Q: What is the target?

A: A nuclear transport factor 2 family protein from Actinomycetes, or possibly one domain of it. The binder is a helical minibinder of 93 residues.

Q: Here is the target sequence: MTSQITDRMTTLIDESDIIRLLTRYAWCVDDKRWDDWAACFTDDTVITMPFASRSGREGLADWGRTALEPFDSTHHMSTNFEIVIDGDQAAARSKFQAVHVHVAARTDQHFIESGTYRWEFARTPDGTWLISSCTISVSWTAGKDETGLAGG

And the starting binder: SETLVERLANMSPEEAAEFAEEYLKAEGTSPEEVLERLKAKAAEAGMEPNDYGLEWISQRTPDVEPLKRIAKMPRPTMLAALLVLLVRPSIIF

Predicted starting complex, target first:
């Protein structure tokens, strides 16, 4: 197998592993598996929100649970991945839409956020990819967050 | 139970300032960082920071009556409340 073919296969594998990581991220949130969700991140990860940032994996599971626990369910969808791999580091961006359900029977009362994620990744010594940075940009919303902005 | 907006609407200026510092510290940030980001976003929108912040929050709260009370508070208290309300743990994929 030529060197060029091997390089393209390595890139394809890394891209697939990154997409599977981000897919696991979304399933963990929607399944309320907060320890597994936090395990998607590096120890020194940074999550950047529109008005603040949060550093470190410590306490991240509790933080995520507190933020989304008041919703009956959530549906996180991400698409349109652009991925760039540079050795043991990678970056990506994706579109997202996240539906937050207050009451399942009240379909006109969902809170919807749509926007863009910017991601950074680091390869661990055992060869797996983890999220080292997540920047959240909200483009638009629909409905209202009826949780009252609880802070935990 | 009382929402965060309702709690803030019922605080004195001193209570709101202390609450904001503690809340934002627990979120890994500070009033100064949140205010800096608010000013930057408001400038991009051609708006005053307090107006931008109130509009952002109003799009995300079902009960705007406590928010209207916050908007009428003395500016130091209103600012403390805005900074807390702008920082919400949110998992958006």

Where do they meet?

A: Binder helices gather around the target's P50, F51 and A52. The binder also meets the target's loop from K144 to L149, and its tail reaches H76 and Y117. All structures and binding outcomes here are computed, not measured. Each trial mutates the binder and is compared with the reference, the best design so far.

Q: The first trial is V34A+K41R+V87F. In the binder's third helix, V34 grazes the target's F51 and A52, while K41 rests on P50 and F51. V87, in the sixth helix, touches A52. Would dropping this variant mean missing a better binder?

A: No, drop it; predicted binding declines. No reliable pose emerges, so new contacts are unknown. Resizing three side chains around one patch may spoil the fit.

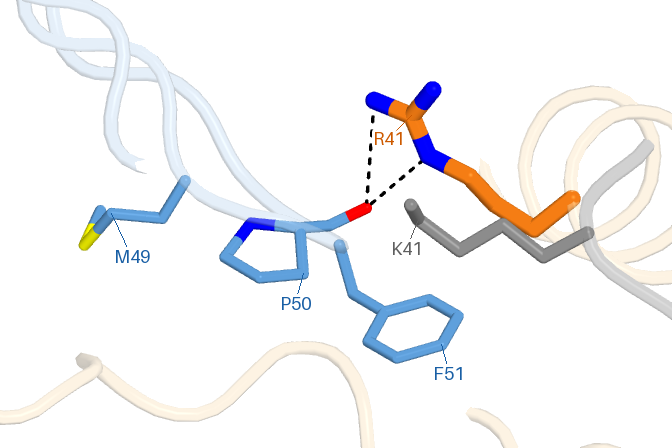
K41R beside the target's M49, P50 and F51, with the old side chain gray, the new one orange and target residues blue. These views use one predicted model apiece and draw its polar contacts as dashes; the discussion ignores those that don't recur across predictions.

Q: Judge L4F+L38V+I92L. L4, in the first helix, touches the target's L149, L38 contacts F51, and the tail's I92 only brushes H76, E113 and others. Does binding drop?

A: Yes, it is predicted to drop, and the pose is uncertain. All three stay hydrophobic, so shape may matter: valine, for instance, has less reach toward F51.

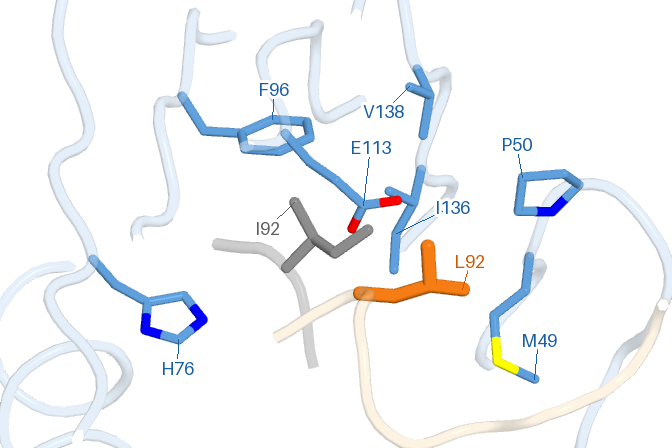
I92L with the target's M49, P50, H76, E113 and I136.

Q: Y23 has no steady target contact. In the fourth helix, Y52 lies against the target's F51, while R60 touches F111, forms a salt bridge with E113 and pairs backbones with D145. How would Y23F+Y52P+R60Y fare?

A: Likely worse than the reference, with no dependable placement. Proline is a plausible cause, since it disrupts helices and here removes a ring from F51, but its effect isn't isolated.

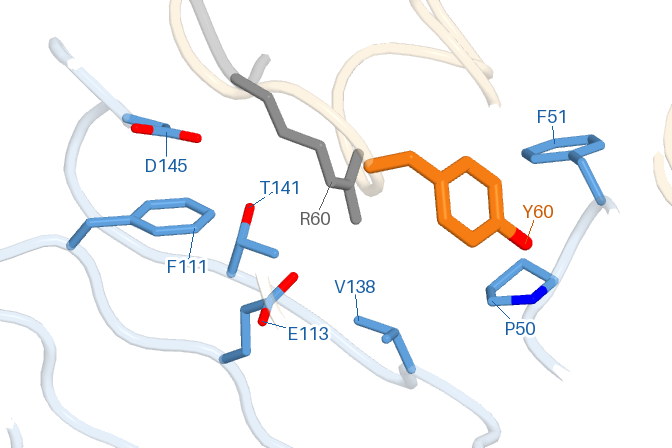
R60Y overlaid on the reference's pose, near the target's F111, E113, T141 and D145.

Q: L4 touches the target's L149, and L86, in the sixth helix, touches F51. The terminal F93 nestles among residues including Y25, H76, Y117 and W119. What does L4F+L86W+F93M do to binding?

A: It weakens predicted binding and leaves the pose unresolved. Tryptophan may crowd F51, or methionine may fill the tail's site poorly.

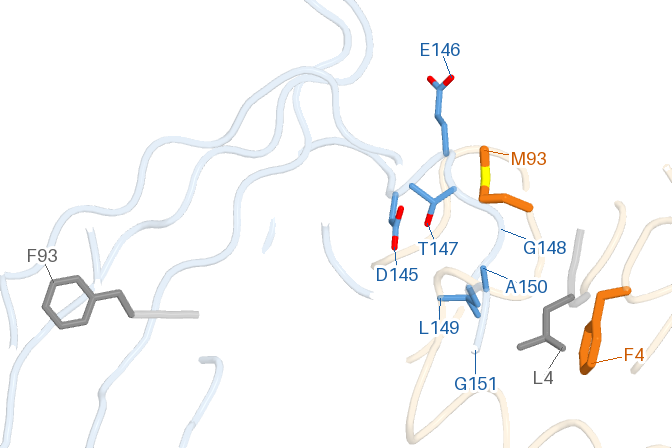
F93M and L4F overlaid on the reference's pose, with target residues D145 to G151.

Q: I need a binder at least as good as the reference. R37 lies on the target's F51 and A52, W56 covers P50 and F51, and P62, in a loop, touches E146. Does R37L+W56D+P62E clear that bar?

A: No, it falls far short in the prediction, without a credible pose. Aspartate probably makes a poor cover for nonpolar rings, and glutamate could repel the target's E146.

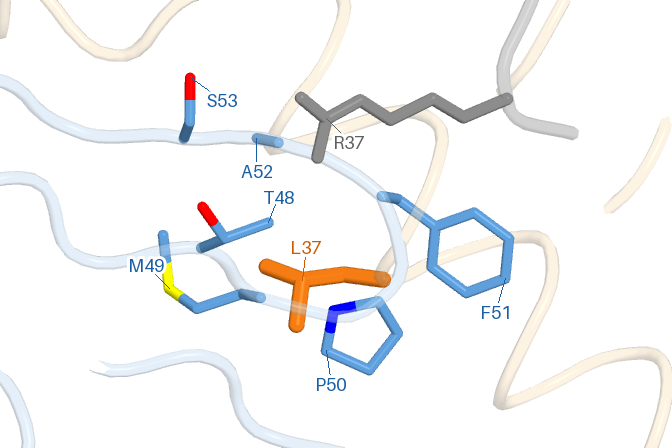
R37L overlaid on the reference's pose, beside target residues T48 to S53.

Q: I'm tempted to skip T3F+K41A+F93H. T3 touches the target's G148, K41 rests on P50 and F51, and F93 sits by H76 and Y117. Would I miss a better binder?

A: No, modelled binding declines, and no clear pose forms. Alanine lacks the long carbon stretch that lysine lays across the rings, and histidine makes the tail more polar; either could contribute.

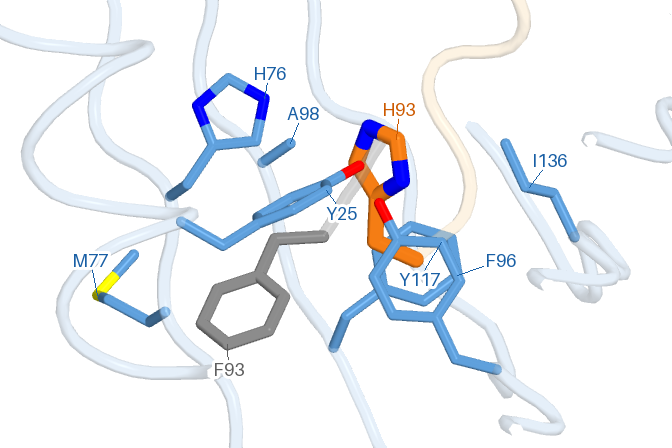
F93H overlaid on the reference's pose, among the target's Y25, H76, F96 and Y117.

Q: Judge K41E+I91A+F93Q. K41 contacts the target's P50 and F51, the tail's I91 contacts L68, and F93 lies among aromatic residues. Does binding drop?

A: Yes, the predicted drop is large, and the binder's position is unclear. Reversing a charge while stripping hydrophobic surface from the tail may weaken two footholds at once.

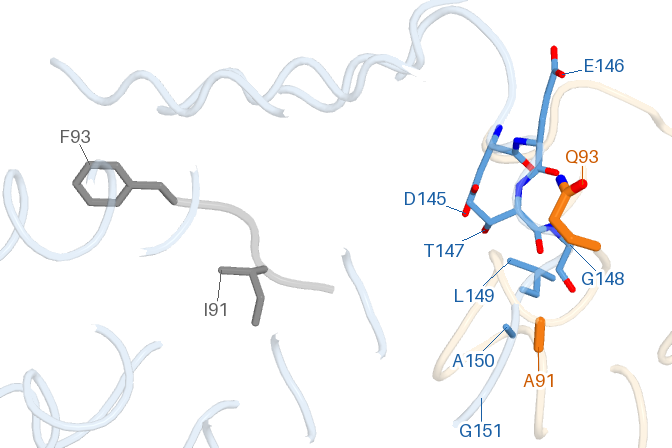
F93Q and I91A overlaid on the reference's pose, with target residues D145 to G151.

Q: Y23 lacks steady contacts, V87 touches the target's A52, R88 forms a salt bridge with D145 and touches L149, and F93 sits by Y117. Were the binder to carry Y23F+V87I+R88F+F93Q, how would it fare?

A: Likely worse than the reference, again with an uncertain pose. Phenylalanine cannot supply the salt bridge, and glutamine may suit nonpolar surroundings poorly.

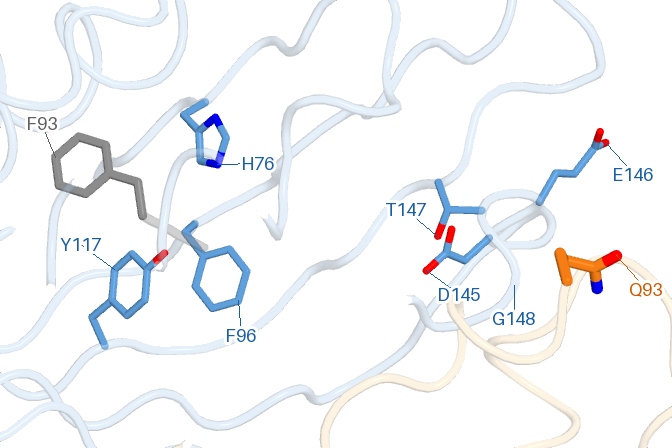
F93Q overlaid on the reference's pose, with the target's H76, F96, Y117 and D145.

Q: G28, in a loop, skims the target's S53. W56 covers P50 and F51, and R60 engages F111, E113 and D145. What does G28N+W56M+R60S do?

A: It weakens predicted binding, with no trustworthy pose. Shrinking two large side chains on the fourth helix probably sacrifices packing.

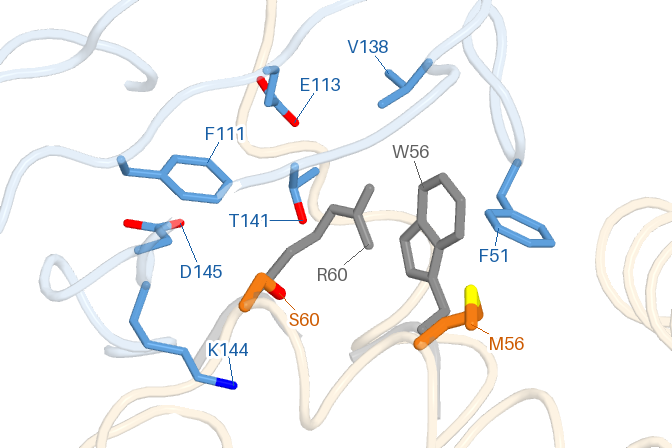
R60S and W56M with the target's F51, F111, E113 and D145.

Q: R60 bridges to the target's E113, P62 touches E146, and I92 makes only glancing contacts. Is R60Y+P62R+I92F at least as good as the reference?

A: Yes, it is predicted to surpass it, and becomes the reference. Y60 gives up the salt bridge but lies against the target's F111 and T141, keeping the backbone bond to D145. R62 touches K144, and F92 meets M49 and P50. Elsewhere, the binder's T3 and P66 replace L4 and R88 against the target's L149. Added aromatic packing may explain the gain. R60Y also appears in the third trial, so that loss doesn't rule out tyrosine.

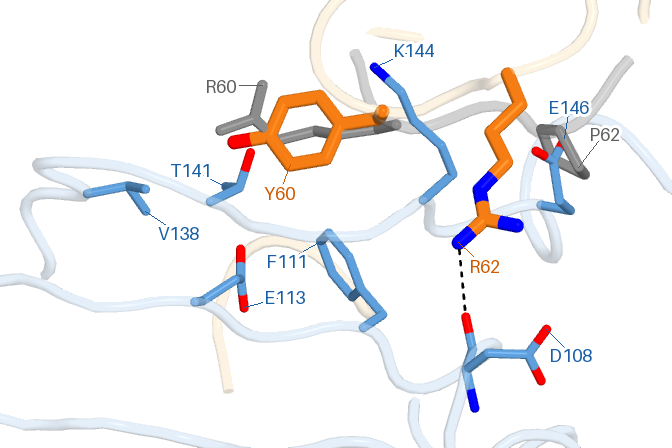
R60Y and P62R with the target's F111, E113, T141, K144 and E146.

Q: In this reference, P89 touches the target's W63 and A67, I91 grazes E113 and V138, and F93 now lies among W37, W63, G64, A67 and L68. Would discarding P89Y+I91A+F93I cost me a better binder?

A: Yes, keep it; it is predicted to bind far better and becomes the reference. The pose shifts. I93 fits against the target's W34, W37, W63 and L68, with a backbone hydrogen bond to H76. Y89 meets D145, while A91 just brushes M49. The binder's Y60 gains a hydrogen bond to the target's E113, and its S90 gains one to the backbone of F51, though T3 and T29 lose contacts. Replacing proline and trimming the tail may let it seat better, but no single mutation can take the credit.

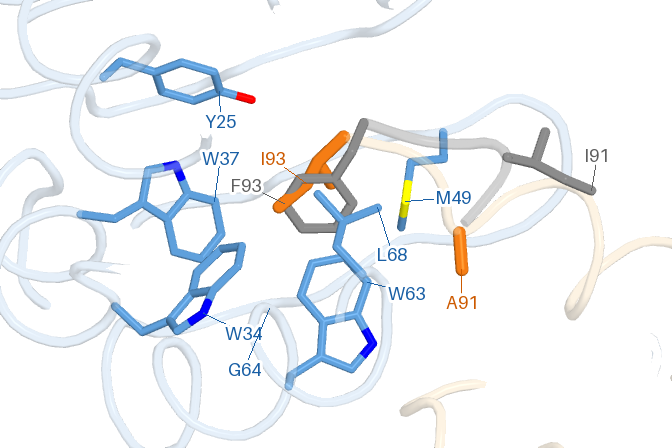
F93I and I91A with the target's W34, W37, M49, W63 and L68.

Q: Judge S1G+K41F+F92I. S1 has no steady contact, K41 rests on the target's P50 and F51, and F92 now touches L68, F71, H100, F111, E113 and D145. Does binding drop?

A: No, it holds steady in the prediction, so the reference stays. G1 makes no steady contact either, F41 covers the same rings, and I92 keeps only H100 and D145. The large ring at 92 may be dispensable, unless F41 offsets its loss.

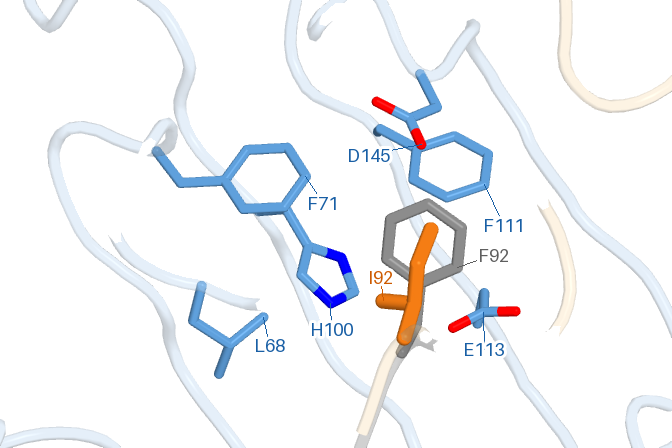
F92I with the target's L68, F71, H100, F111, E113 and D145.

Q: S58's backbone bonds to the target's K144, and S90 bonds to the backbone of F51. F92 lies by H100 and F111, and I93 among the tryptophans. How would S58V+S90I+F92N+I93Y fare?

A: Likely far worse than the reference, with no reliable pose. Isoleucine lacks serine's hydroxyl, asparagine offers little nonpolar surface, and tyrosine may fit the terminal pocket poorly. Their effects can't be separated.

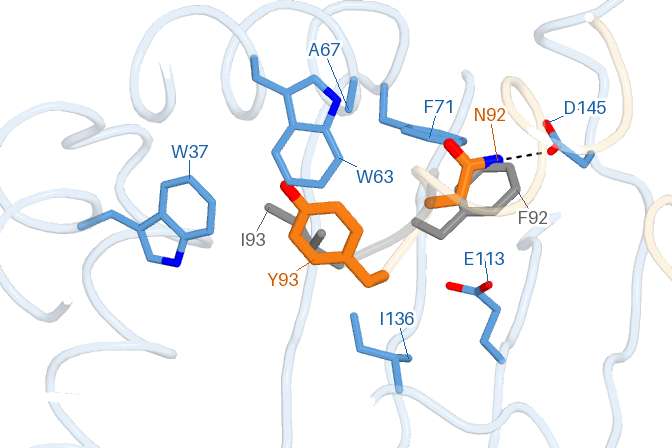
I93Y and F92N with the target's W37, W63, F71, E113 and D145.

Q: L4 now touches the target's G151. E27, in the second helix, skims S53 and W63, and Y89 lies against D145. What does L4A+E27F+Y89L do?

A: It greatly weakens predicted binding, despite new contacts. A4 pairs backbones with the target's L149, F27 meets W63, T66 and A67, and L89 still touches D145. However, the binder's S58 and Y60 lose their backbone bonds to K144 and D145, and Y60 leaves F111. The new contacts may come at the cost of a more valuable grip.

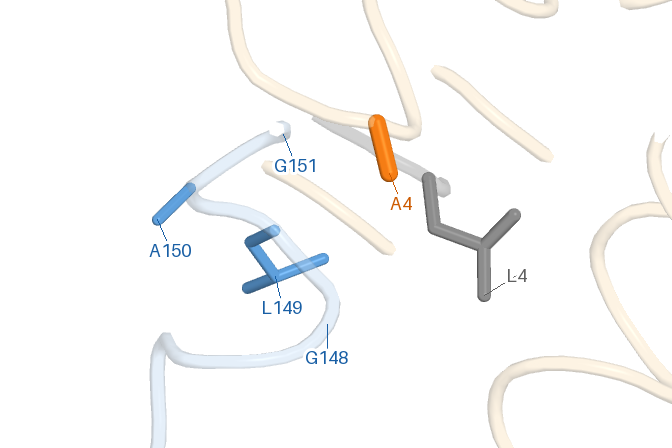
L4A beside the target's G148, L149, A150 and G151.

Q: S1 and R75 have no steady contacts. R62 touches the target's K144 and forms a salt bridge with E146, while F92 lies by L68, F71, H100 and F111. Does S1G+R62P+R75E+F92I at least match the reference?

A: Yes, it is predicted to surpass it and becomes the reference. G1 grazes the target's L149, the restored P62 rests on K144 and E146, and I92 touches H100, E113 and D145. E75 makes no steady contact. These contacts don't readily explain the gain. S1G and F92I also occur in the level twelfth trial, so the difference points to R62P, R75E or keeping K41.

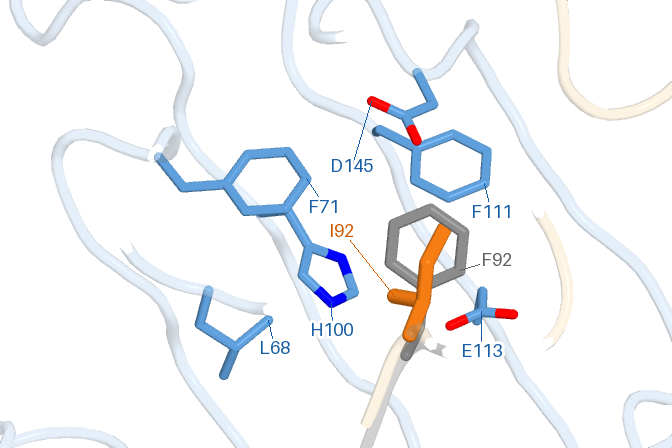
F92I among the target's L68, F71, H100, F111, E113 and D145.

Q: Which design is best overall?

A: That last one, predicted to bind far better than the start, with a confidently modelled interface. Its net changes are S1G+R60Y+R75E+P89Y+I91A+F93I.

Final sequence: GETLVERLANMSPEEAAEFAEEYLKAEGTSPEEVLERLKAKAAEAGMEPNDYGLEWISQYTPDVEPLKRIAKMPEPTMLAALLVLLVRYSAII

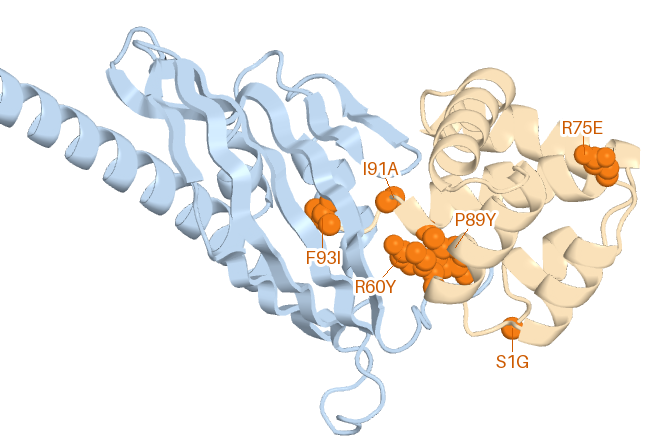
The final complex, with the target pale blue, the binder pale orange and side chains that differ from the start as orange spheres.

Q: What does this target want from a binder?

A: The predictions favor covering the target's P50 and F51 with long or hydrophobic side chains, supplied by the binder's R37, L38, K41, W56 and L86, while S90 bonds to the backbone there. They favor gripping the target's K144 and D145 through the backbones of S58 and Y60, with Y60 also reaching F111 and E113, R88 pairing with D145, and Y89 packed against it. The favored tail is hydrophobic: alanine at 91, isoleucine or phenylalanine at 92, and isoleucine at 93 among the target's tryptophans.

The warnings are less certain, because mutations come in groups. The predictions disfavor acids beside P50 and F51, proline within the fourth helix, smaller residues at 56, polar residues at 92 or 93, and new contacts gained at the expense of the backbone grip on K144 and D145.